# Designing an antibody Fv against a Sulfitobacter histidine kinase

Target, a histidine kinase from Sulfitobacter: MIDWLKINSLRDEIGKDDFPEVVEIFIEEVAEMISGLPPKGSRDTLGADLHALKGSALNLGFADFANLCQIGETRAANGDAAGIELEPILKCYEESKNAFLSGLENGKLT

Starting heavy (HC) and light (LC) chains, each numbered sequentially: VH: QVKLVESGGGVVQPGRSLRLSCEASGFIISQFSIHWVRQAPGKGLEWVAVITALFNRKYYADSVKGRFTISRDNSKNTVFMQMDSLRAEDTAVYYCHRFHFTDTTGTSYWGQGTLVTVSS VL: DIQMTQSPSTLSASVGDRVTITCRASQFIDDNLAWYQQKPGKAPKLLIYKASNLQSGVPSRFSGSGSETHFTLTISSLQPDDVATYYCQESFSRPRTFGQGTKVEIK

A model of the two together, with the target as the first chain:
Amino acid sequence: MIDWLKINSLRDEIGKDDFPEVVEIFIEEVAEMISGLPPKGSRDTLGADLHALKGSALNLGFADFANLCQIGETRAANGDAAGIELEPILKCYEESKNAFLSGLENGKLT
Amino acid sequence: QVKLVESGGGVVQPGRSLRLSCEASGFIISQFSIHWVRQAPGKGLEWVAVITALFNRKYYADSVKGRFTISRDNSKNTVFMQMDSLRAEDTAVYYCHRFHFTDTTGTSYWGQGTLVTVSS
Amino acid sequence: DIQMTQSPSTLSASVGDRVTITCRASQFIDDNLAWYQQKPGKAPKLLIYKASNLQSGVPSRFSGSGSETHFTLTISSLQPDDVATYYCQESFSRPRTFGQGTKVEIK
Repeated sequence: MIDWLKINSLRDEIGKDDFPEVVEIFIEEVAEMISGLPPKGSRDTLGADLHALKGSALNLGFADFANLCQIGETRAANGDAAGIELEPILKCYEESKNAFLSGLENGKLT
Repeated sequence: QVKLVESGGGVVQPGRSLRLSCEASGFIISQFSIHWVRQAPGKGLEWVAVITALFNRKYYADSVKGRFTISRDNSKNTVFMQMDSLRAEDTAVYYCHRFHFTDTTGTSYWGQGTLVTVSS
Repeated sequence: DIQMTQSPSTLSASVGDRVTITCRASQFIDDNLAWYQQKPGKAPKLLIYKASNLQSGVPSRFSGSGSETHFTLTISSLQPDDVATYYCQESFSRPRTFGQGTKVEIK
């Protein structure tokens, strides 16, 4: 679910002083992207939206969430954006976010 | 030390263009939302634009939509604002601003500002 | 867009007075309200974030309160160094709207 080695590497790149704020920004921007998905948003842009979410997920090591975004992106590319089931994708995001935040608090970073 | 330094201001005629720069030091600019805020002489603060960290979303005040374009060059650690079709009412000091407010985080960093004067 | 209305526009008080500035939002903004102090020729300085959190290095005579749509900044005992213009800003939506400002002067 969470690639903690990738998160450690990202923290080292960002710097320890800024990393907590950058994490908060990441969570807020992803939440805003998610809130703009259907039904509030259009399925016409859903493929591009899932592509953007996948990229961010891979950068933070949210491997399971990135995989579900990829599956949805592929369905949109095949002309089946209407058939994409968003509920499993959103549930996976929430589980990944909770595991990530819990792991930060429980000292999973070195 | 976190610093933001604006540049590119000057005196121009209406209808002309200017490009403002906001160079960051002490942090990686692409990891934070960067805002432009302006202040006309003797007037209050007016929010102008933002470029967001992760998804590079760009939002503009209605007064500048279609004329101003915010962008980022990560290799220069710099945010730009291209200002086209300038009007007299665009005369202001332009600040770049980085801020983030949560229950536990309160950060706010301003540049010194750069003056843009639009007059014939 | 959310409209932010400050009152008063100008305030004149004596050293040692308790000063209160109000900010009203046209819509619910929860506690997403910041207060800034600006002196002539300087960039603004953050005083309060999230309605009531005092920023590090800001004197304890400054405090903020309020939620939803009605907010106050209080200076418990006005000092000469507090002569400035004060702005509120909402961070709930885009644009991040500022109030029009309140100029505080010493009598």

All structures and binding outcomes here are computed predictions, and experiments might disagree.

## 1. HC L54→K

Problem: HC L54 rests against target F26 and E29, its backbone hydrogen-bonding to the latter. Is HC L54→K predicted to improve on the starting design?

Solution: No, a large step backward. No reliable pose emerges; burying a charge beside target F26 is probably costly.

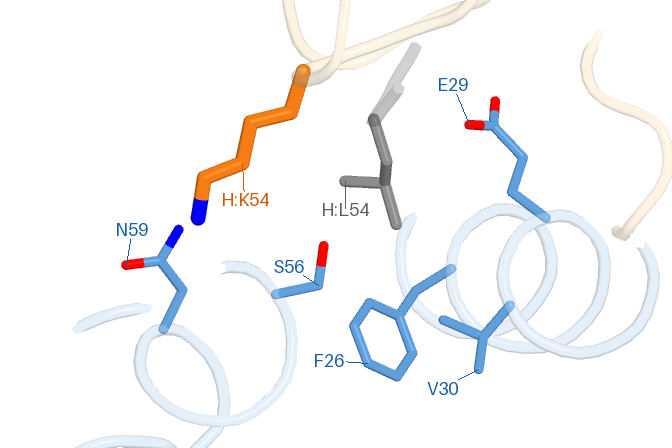
HC L54→K overlaid on the earlier pose near target F26 and E29, with the old side chain gray, the new orange and the target blue. Each close-up shows one of several predicted models, with close polar atoms joined by dashes; some don't hold up in repeat predictions, and the text doesn't count them.

## 2. HC L54→H/Y59→F

Problem: HC L54 contacts target F26 and E29; HC Y59 grazes target E32. How would you characterise binding after HC L54→H/Y59→F?

Solution: Predicted binding is severely impaired, with no dependable pose. Histidine may be too polar here, though neither replacement is isolated.

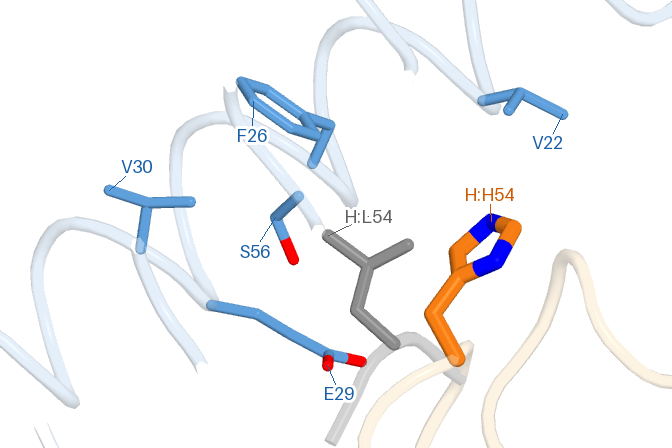
HC L54→H overlaid on the earlier pose near target F26 and E29.

## 3. HC S33→Y/T105→K

Problem: HC S33 hardly reaches target E29; HC T105 touches target E21 and hydrogen-bonds to E24. Would you expect HC S33→Y/T105→K to destabilise the complex?

Solution: No, it is predicted to be stabilised, and both replacements are kept. Tyrosine covers target I25, E28 and E29, while lysine hydrogen-bonds to the target's D17 backbone. Either could explain the gain.

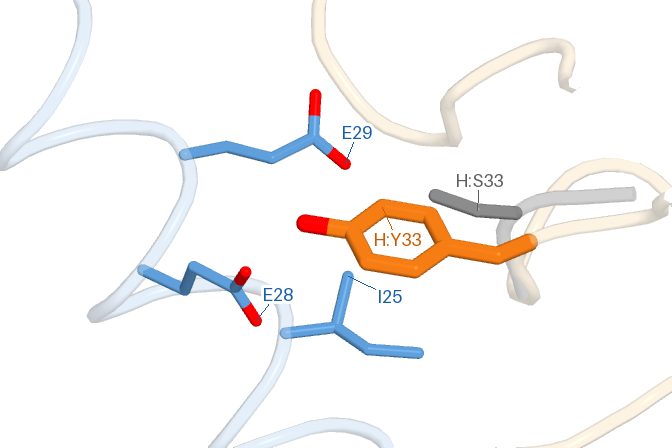
HC S33→Y with target I25, E28 and E29.

## 4. HC F27→Y/F32→D

Problem: Consider HC F27→Y/F32→D. HC F27 brushes target D18; HC F32 lies against target D18, E21 and V22. Does the pair raise, lower or preserve binding?

Solution: It sharply lowers predicted binding, leaving no trustworthy pose. Aspartate plausibly repels the target's carboxylates.

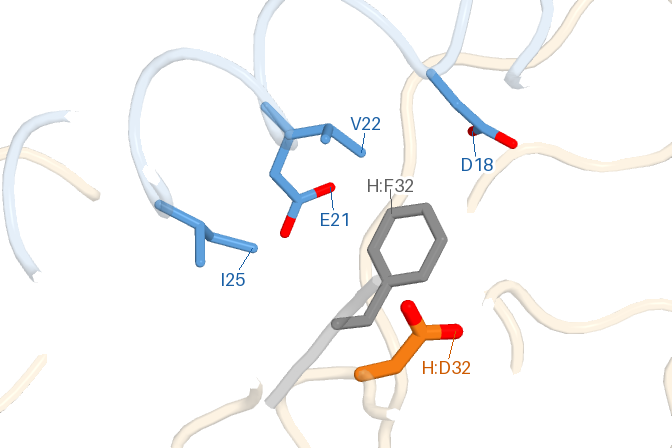
HC F32→D with target D18, E21 and V22.

## 5. HC L54→F/R98→L

Problem: HC L54 touches target F26, E29 and S56; HC R98 forms salt bridges with target D18 and E21. Is HC L54→F/R98→L affinity-enhancing, affinity-reducing or neutral?

Solution: Affinity-reducing, by prediction. Phenylalanine reaches target V22 and I25, but leucine loses both salt bridges, probably the greater effect.

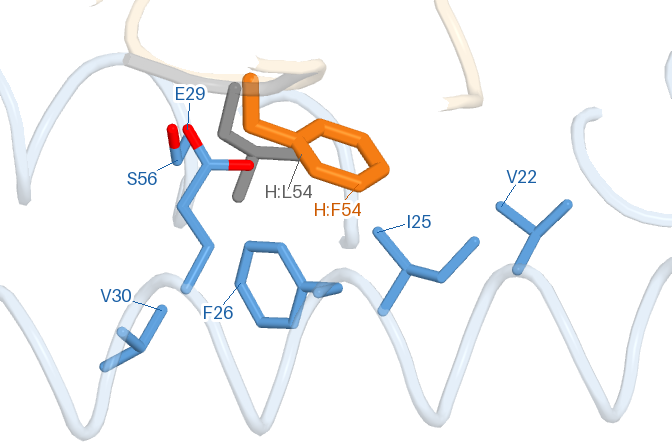
HC L54→F with target V22, I25 and F26.

## 6. HC H100→S

Problem: HC H100 contacts target E21, E24 and I25 and hydrogen-bonds to E28. Is HC H100→S predicted to improve on the best design so far?

Solution: No, a step backward. Serine hydrogen-bonds to target E21 but seems too short to span the other helix residues.

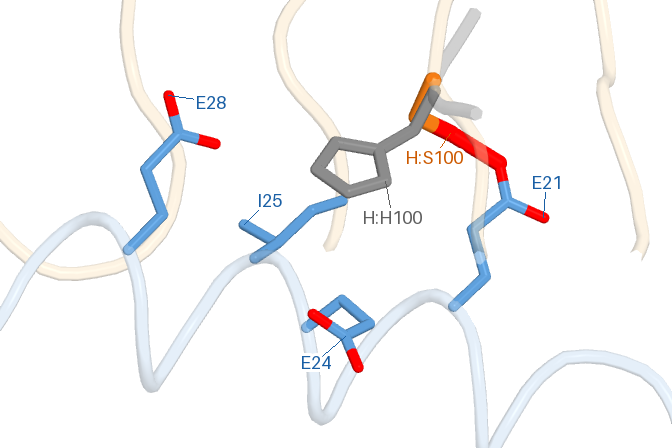
HC H100→S with target E21, E24, I25 and E28.

## 7. HC F32→E/R57→Y

Problem: HC F32 meets target D18, E21 and V22; HC R57 leans on target M33. How would you characterise binding after HC F32→E/R57→Y?

Solution: Modelled binding is greatly impaired, and the pose uncertain. Repulsion between acids is again plausible, although the tyrosine may contribute.

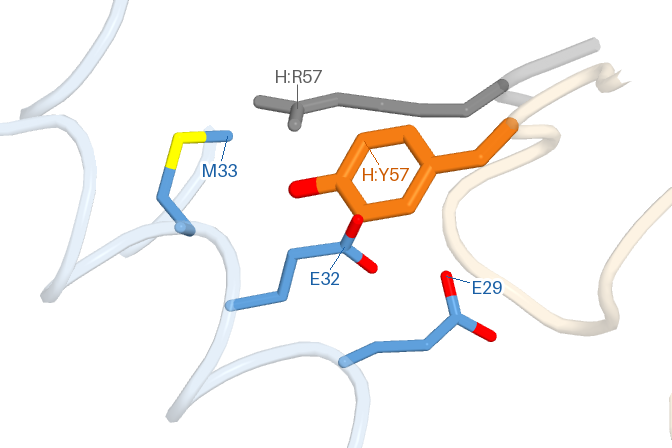
HC R57→Y overlaid on the earlier pose near target E32 and M33.

## 8. HC R57→I

Problem: HC R57 touches target M33. Would you expect HC R57→I to destabilise the complex?

Solution: Yes, destabilisation is predicted. Isoleucine makes no lasting contact; a long, positive side chain may suit this acidic neighbourhood better.

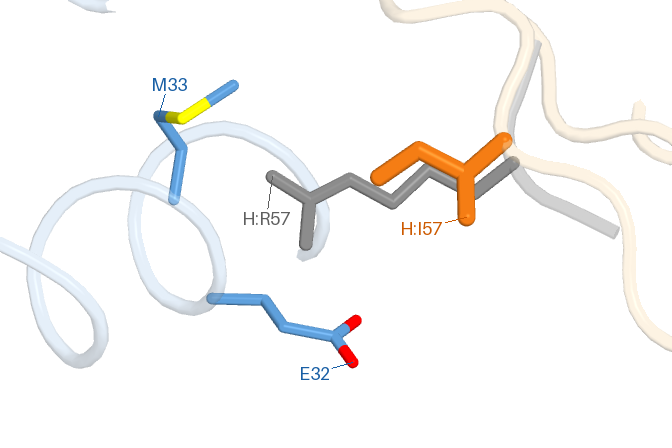
HC R57→I with target E32 and M33.

## 9. HC L54→M

Problem: Consider HC L54→M, where leucine contacts target F26, E29 and S56. Does it raise, lower or preserve binding?

Solution: It roughly preserves predicted binding, and leucine stays. Methionine keeps those contacts and the backbone hydrogen bond, presumably because it is similarly hydrophobic.

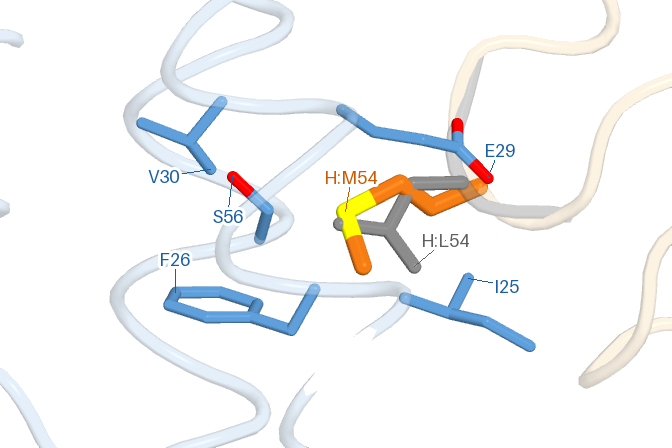
HC L54→M with target F26, E29 and S56.

## 10. HC L54→F

Problem: HC L54 still sits against target F26, E29 and S56. Is HC L54→F alone affinity-enhancing, affinity-reducing or neutral?

Solution: About neutral in the prediction, so it is not adopted. The ring trades target S56 for V22 and I25. This points to HC R98→L as the liability in mutant 5.

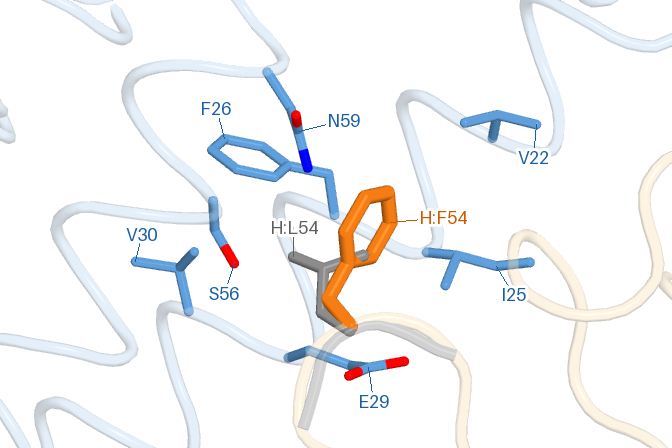
HC L54→F with target V22, I25, F26 and E29.

## 11. HC Y33→S/LC R94→K

Problem: HC Y33 covers target I25, E28 and E29; LC R94 forms a salt bridge with target E32. Is HC Y33→S/LC R94→K predicted to improve on the best design so far?

Solution: No, a major step backward. Serine only skims target E29, and lysine target E32. Lost packing and the lost bridge may both matter.

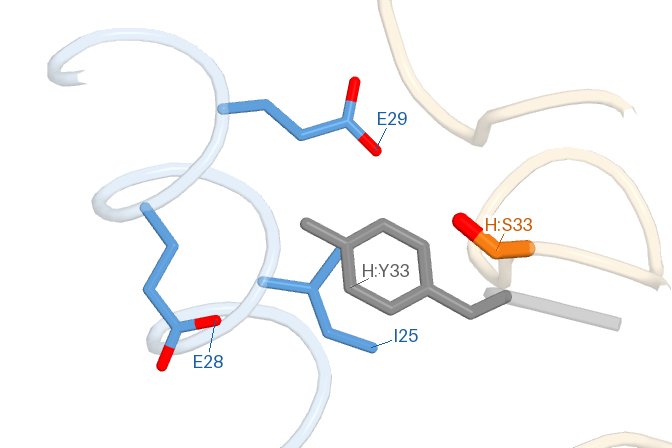
HC Y33→S with target I25, E28 and E29.

## 12. HC G26→Y/T52→Y

Problem: HC G26 has no persistent target contact; HC T52 hydrogen-bonds to target E29. How would you characterise binding after HC G26→Y/T52→Y?

Solution: Predicted binding improves, and both replacements carry forward. HC Y52 presses against target E29, HC Y33 gains a hydrogen bond to target E28, and HC Y26 remains unengaged. The contacts suggest HC Y52 matters more, but no mutant separates the two.

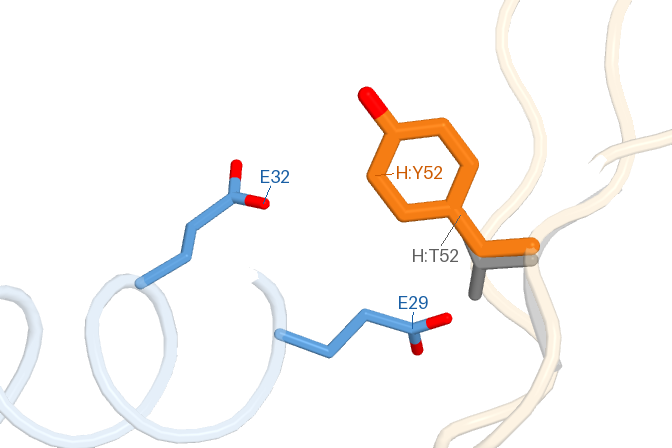
HC T52→Y with target E29 and E32.

## 13. HC R57→K

Problem: HC R57 now forms a salt bridge with target E32. Would you expect HC R57→K to destabilise the complex?

Solution: No, computed stability is about the same; arginine stays. Lysine holds no steady contact, so contacts don't explain this tolerance. Retaining positive charge may suffice.

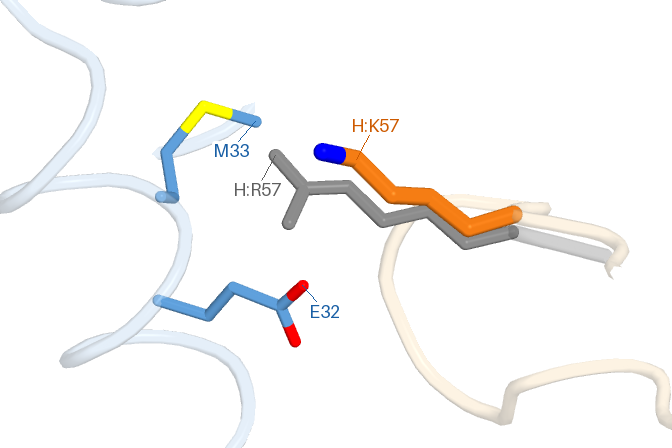
HC R57→K with target E32 and M33.

## 14. HC Q31→Y

Problem: Consider HC Q31→Y, where glutamine touches target I14. Does it raise, lower or preserve binding?

Solution: It raises predicted binding and is kept. Tyrosine nestles against target L10, E13, I14 and V22 and hydrogen-bonds to E13. A ring with a hydroxyl probably suits this hydrophobic patch with its polar rim.

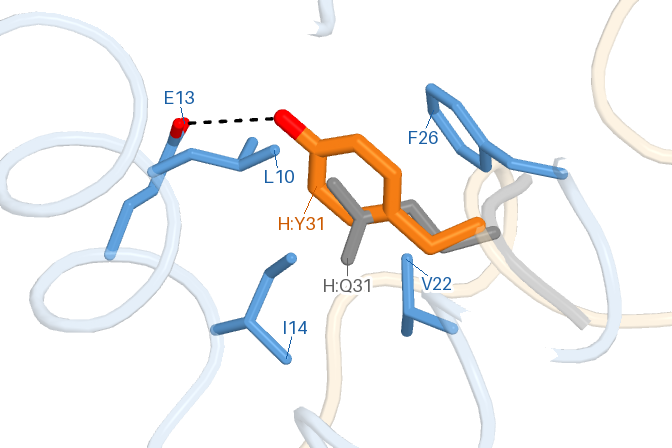
HC Q31→Y with target L10, E13, I14 and V22.

## 15. HC F32→R

Problem: HC F32 contacts target D18, E21 and V22. Is HC F32→R affinity-enhancing, affinity-reducing or neutral?

Solution: Affinity-reducing, as modelled. Arginine forms salt bridges with target D18 and E21 but abandons V22, and HC R98 loses its bridge to target D18. Complementary charge apparently cannot replace the ring's packing, and the arginines may compete.

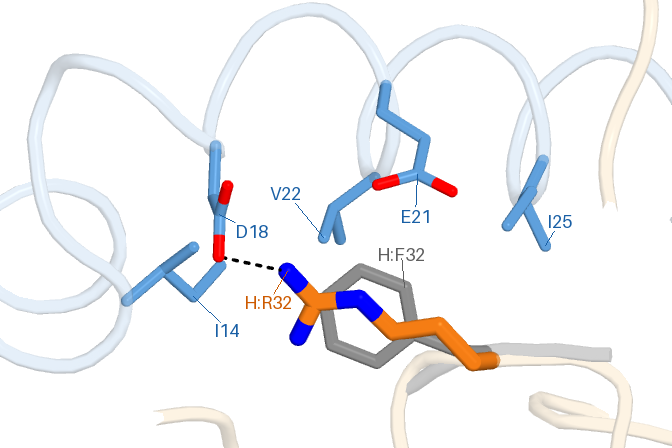
HC F32→R with target D18, E21 and V22.

## 16. HC R57→S/R98→M

Problem: HC R57 pairs with target E32 and touches M33; HC R98 pairs with target D18 and E21. Is HC R57→S/R98→M predicted to improve on the best design so far?

Solution: No, a large step backward. Neither new residue engages steadily. Removing two positive charges facing an acidic surface is the likely cause.

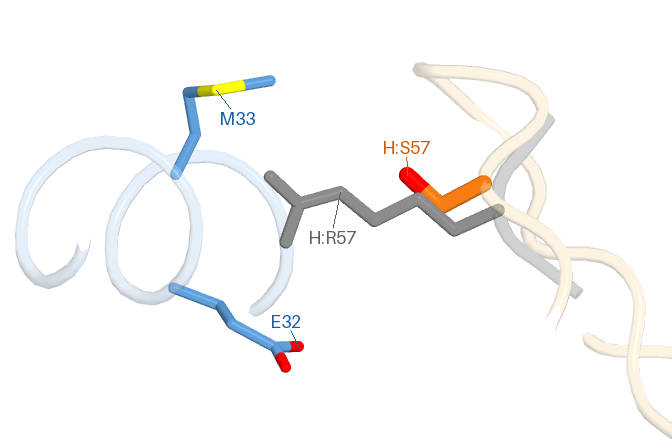
HC R57→S with target E32 and M33.

## 17. HC F55→I/LC R94→N

Problem: HC F55 sits among target E29, V30, M33, A52, L53 and S56; LC R94 pairs with target E32. How would you characterise binding after HC F55→I/LC R94→N?

Solution: Predicted binding is severely impaired. Isoleucine makes only glancing contacts, asparagine loses the salt bridge, and the backbone hydrogen bonds from HC 53–55 to target E29 disappear. The ring may anchor this loop, though the two effects are not separated.

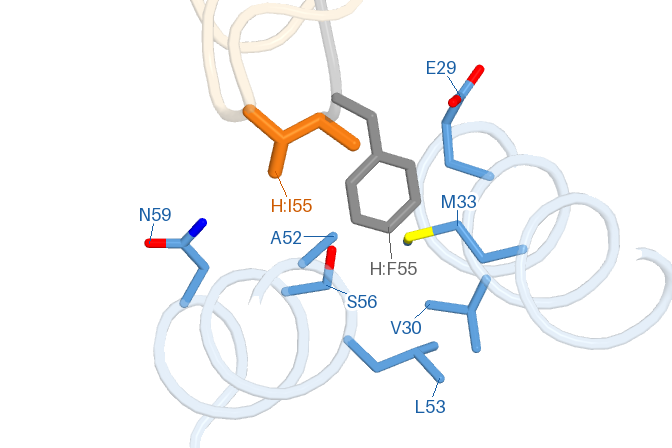
HC F55→I with target E29, V30, M33 and S56.

## What this target wants

Mutant 14 is the best overall, predicted to bind far better than the start. It carries HC G26→Y/Q31→Y/S33→Y/T52→Y/T105→K.

Final sequence: VH: QVKLVESGGGVVQPGRSLRLSCEASYFIISYFYIHWVRQAPGKGLEWVAVIYALFNRKYYADSVKGRFTISRDNSKNTVFMQMDSLRAEDTAVYYCHRFHFTDTKGTSYWGQGTLVTVSS VL: DIQMTQSPSTLSASVGDRVTITCRASQFIDDNLAWYQQKPGKAPKLLIYKASNLQSGVPSRFSGSGSETHFTLTISSLQPDDVATYYCQESFSRPRTFGQGTKVEIK

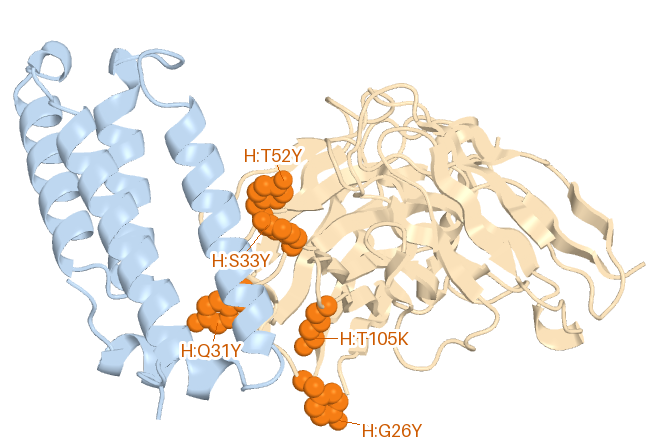
The final complex, with the target pale blue, the binder pale orange and changed side chains as orange spheres.

The predictions favour aromatic packing along the target's helices. HC Y31, the only gain isolated to one replacement, covers target L10, I14 and V22. HC F32 prefers its ring to arginine, while support for HC Y33, Y52 and F55 comes from paired replacements. HC 54 accepts hydrophobic leucine, methionine or phenylalanine, and HC 100 favours histidine over serine.

Around that packing, the predictions favour positive charge facing the target's acids: arginine at HC 98, probably arginine at LC 94, and arginine or lysine at HC 57. They argue against removing those charges, shrinking the contacting rings, or placing lysine at HC 54. They also disfavour every charged residue tried at HC 32, even one that forms new salt bridges.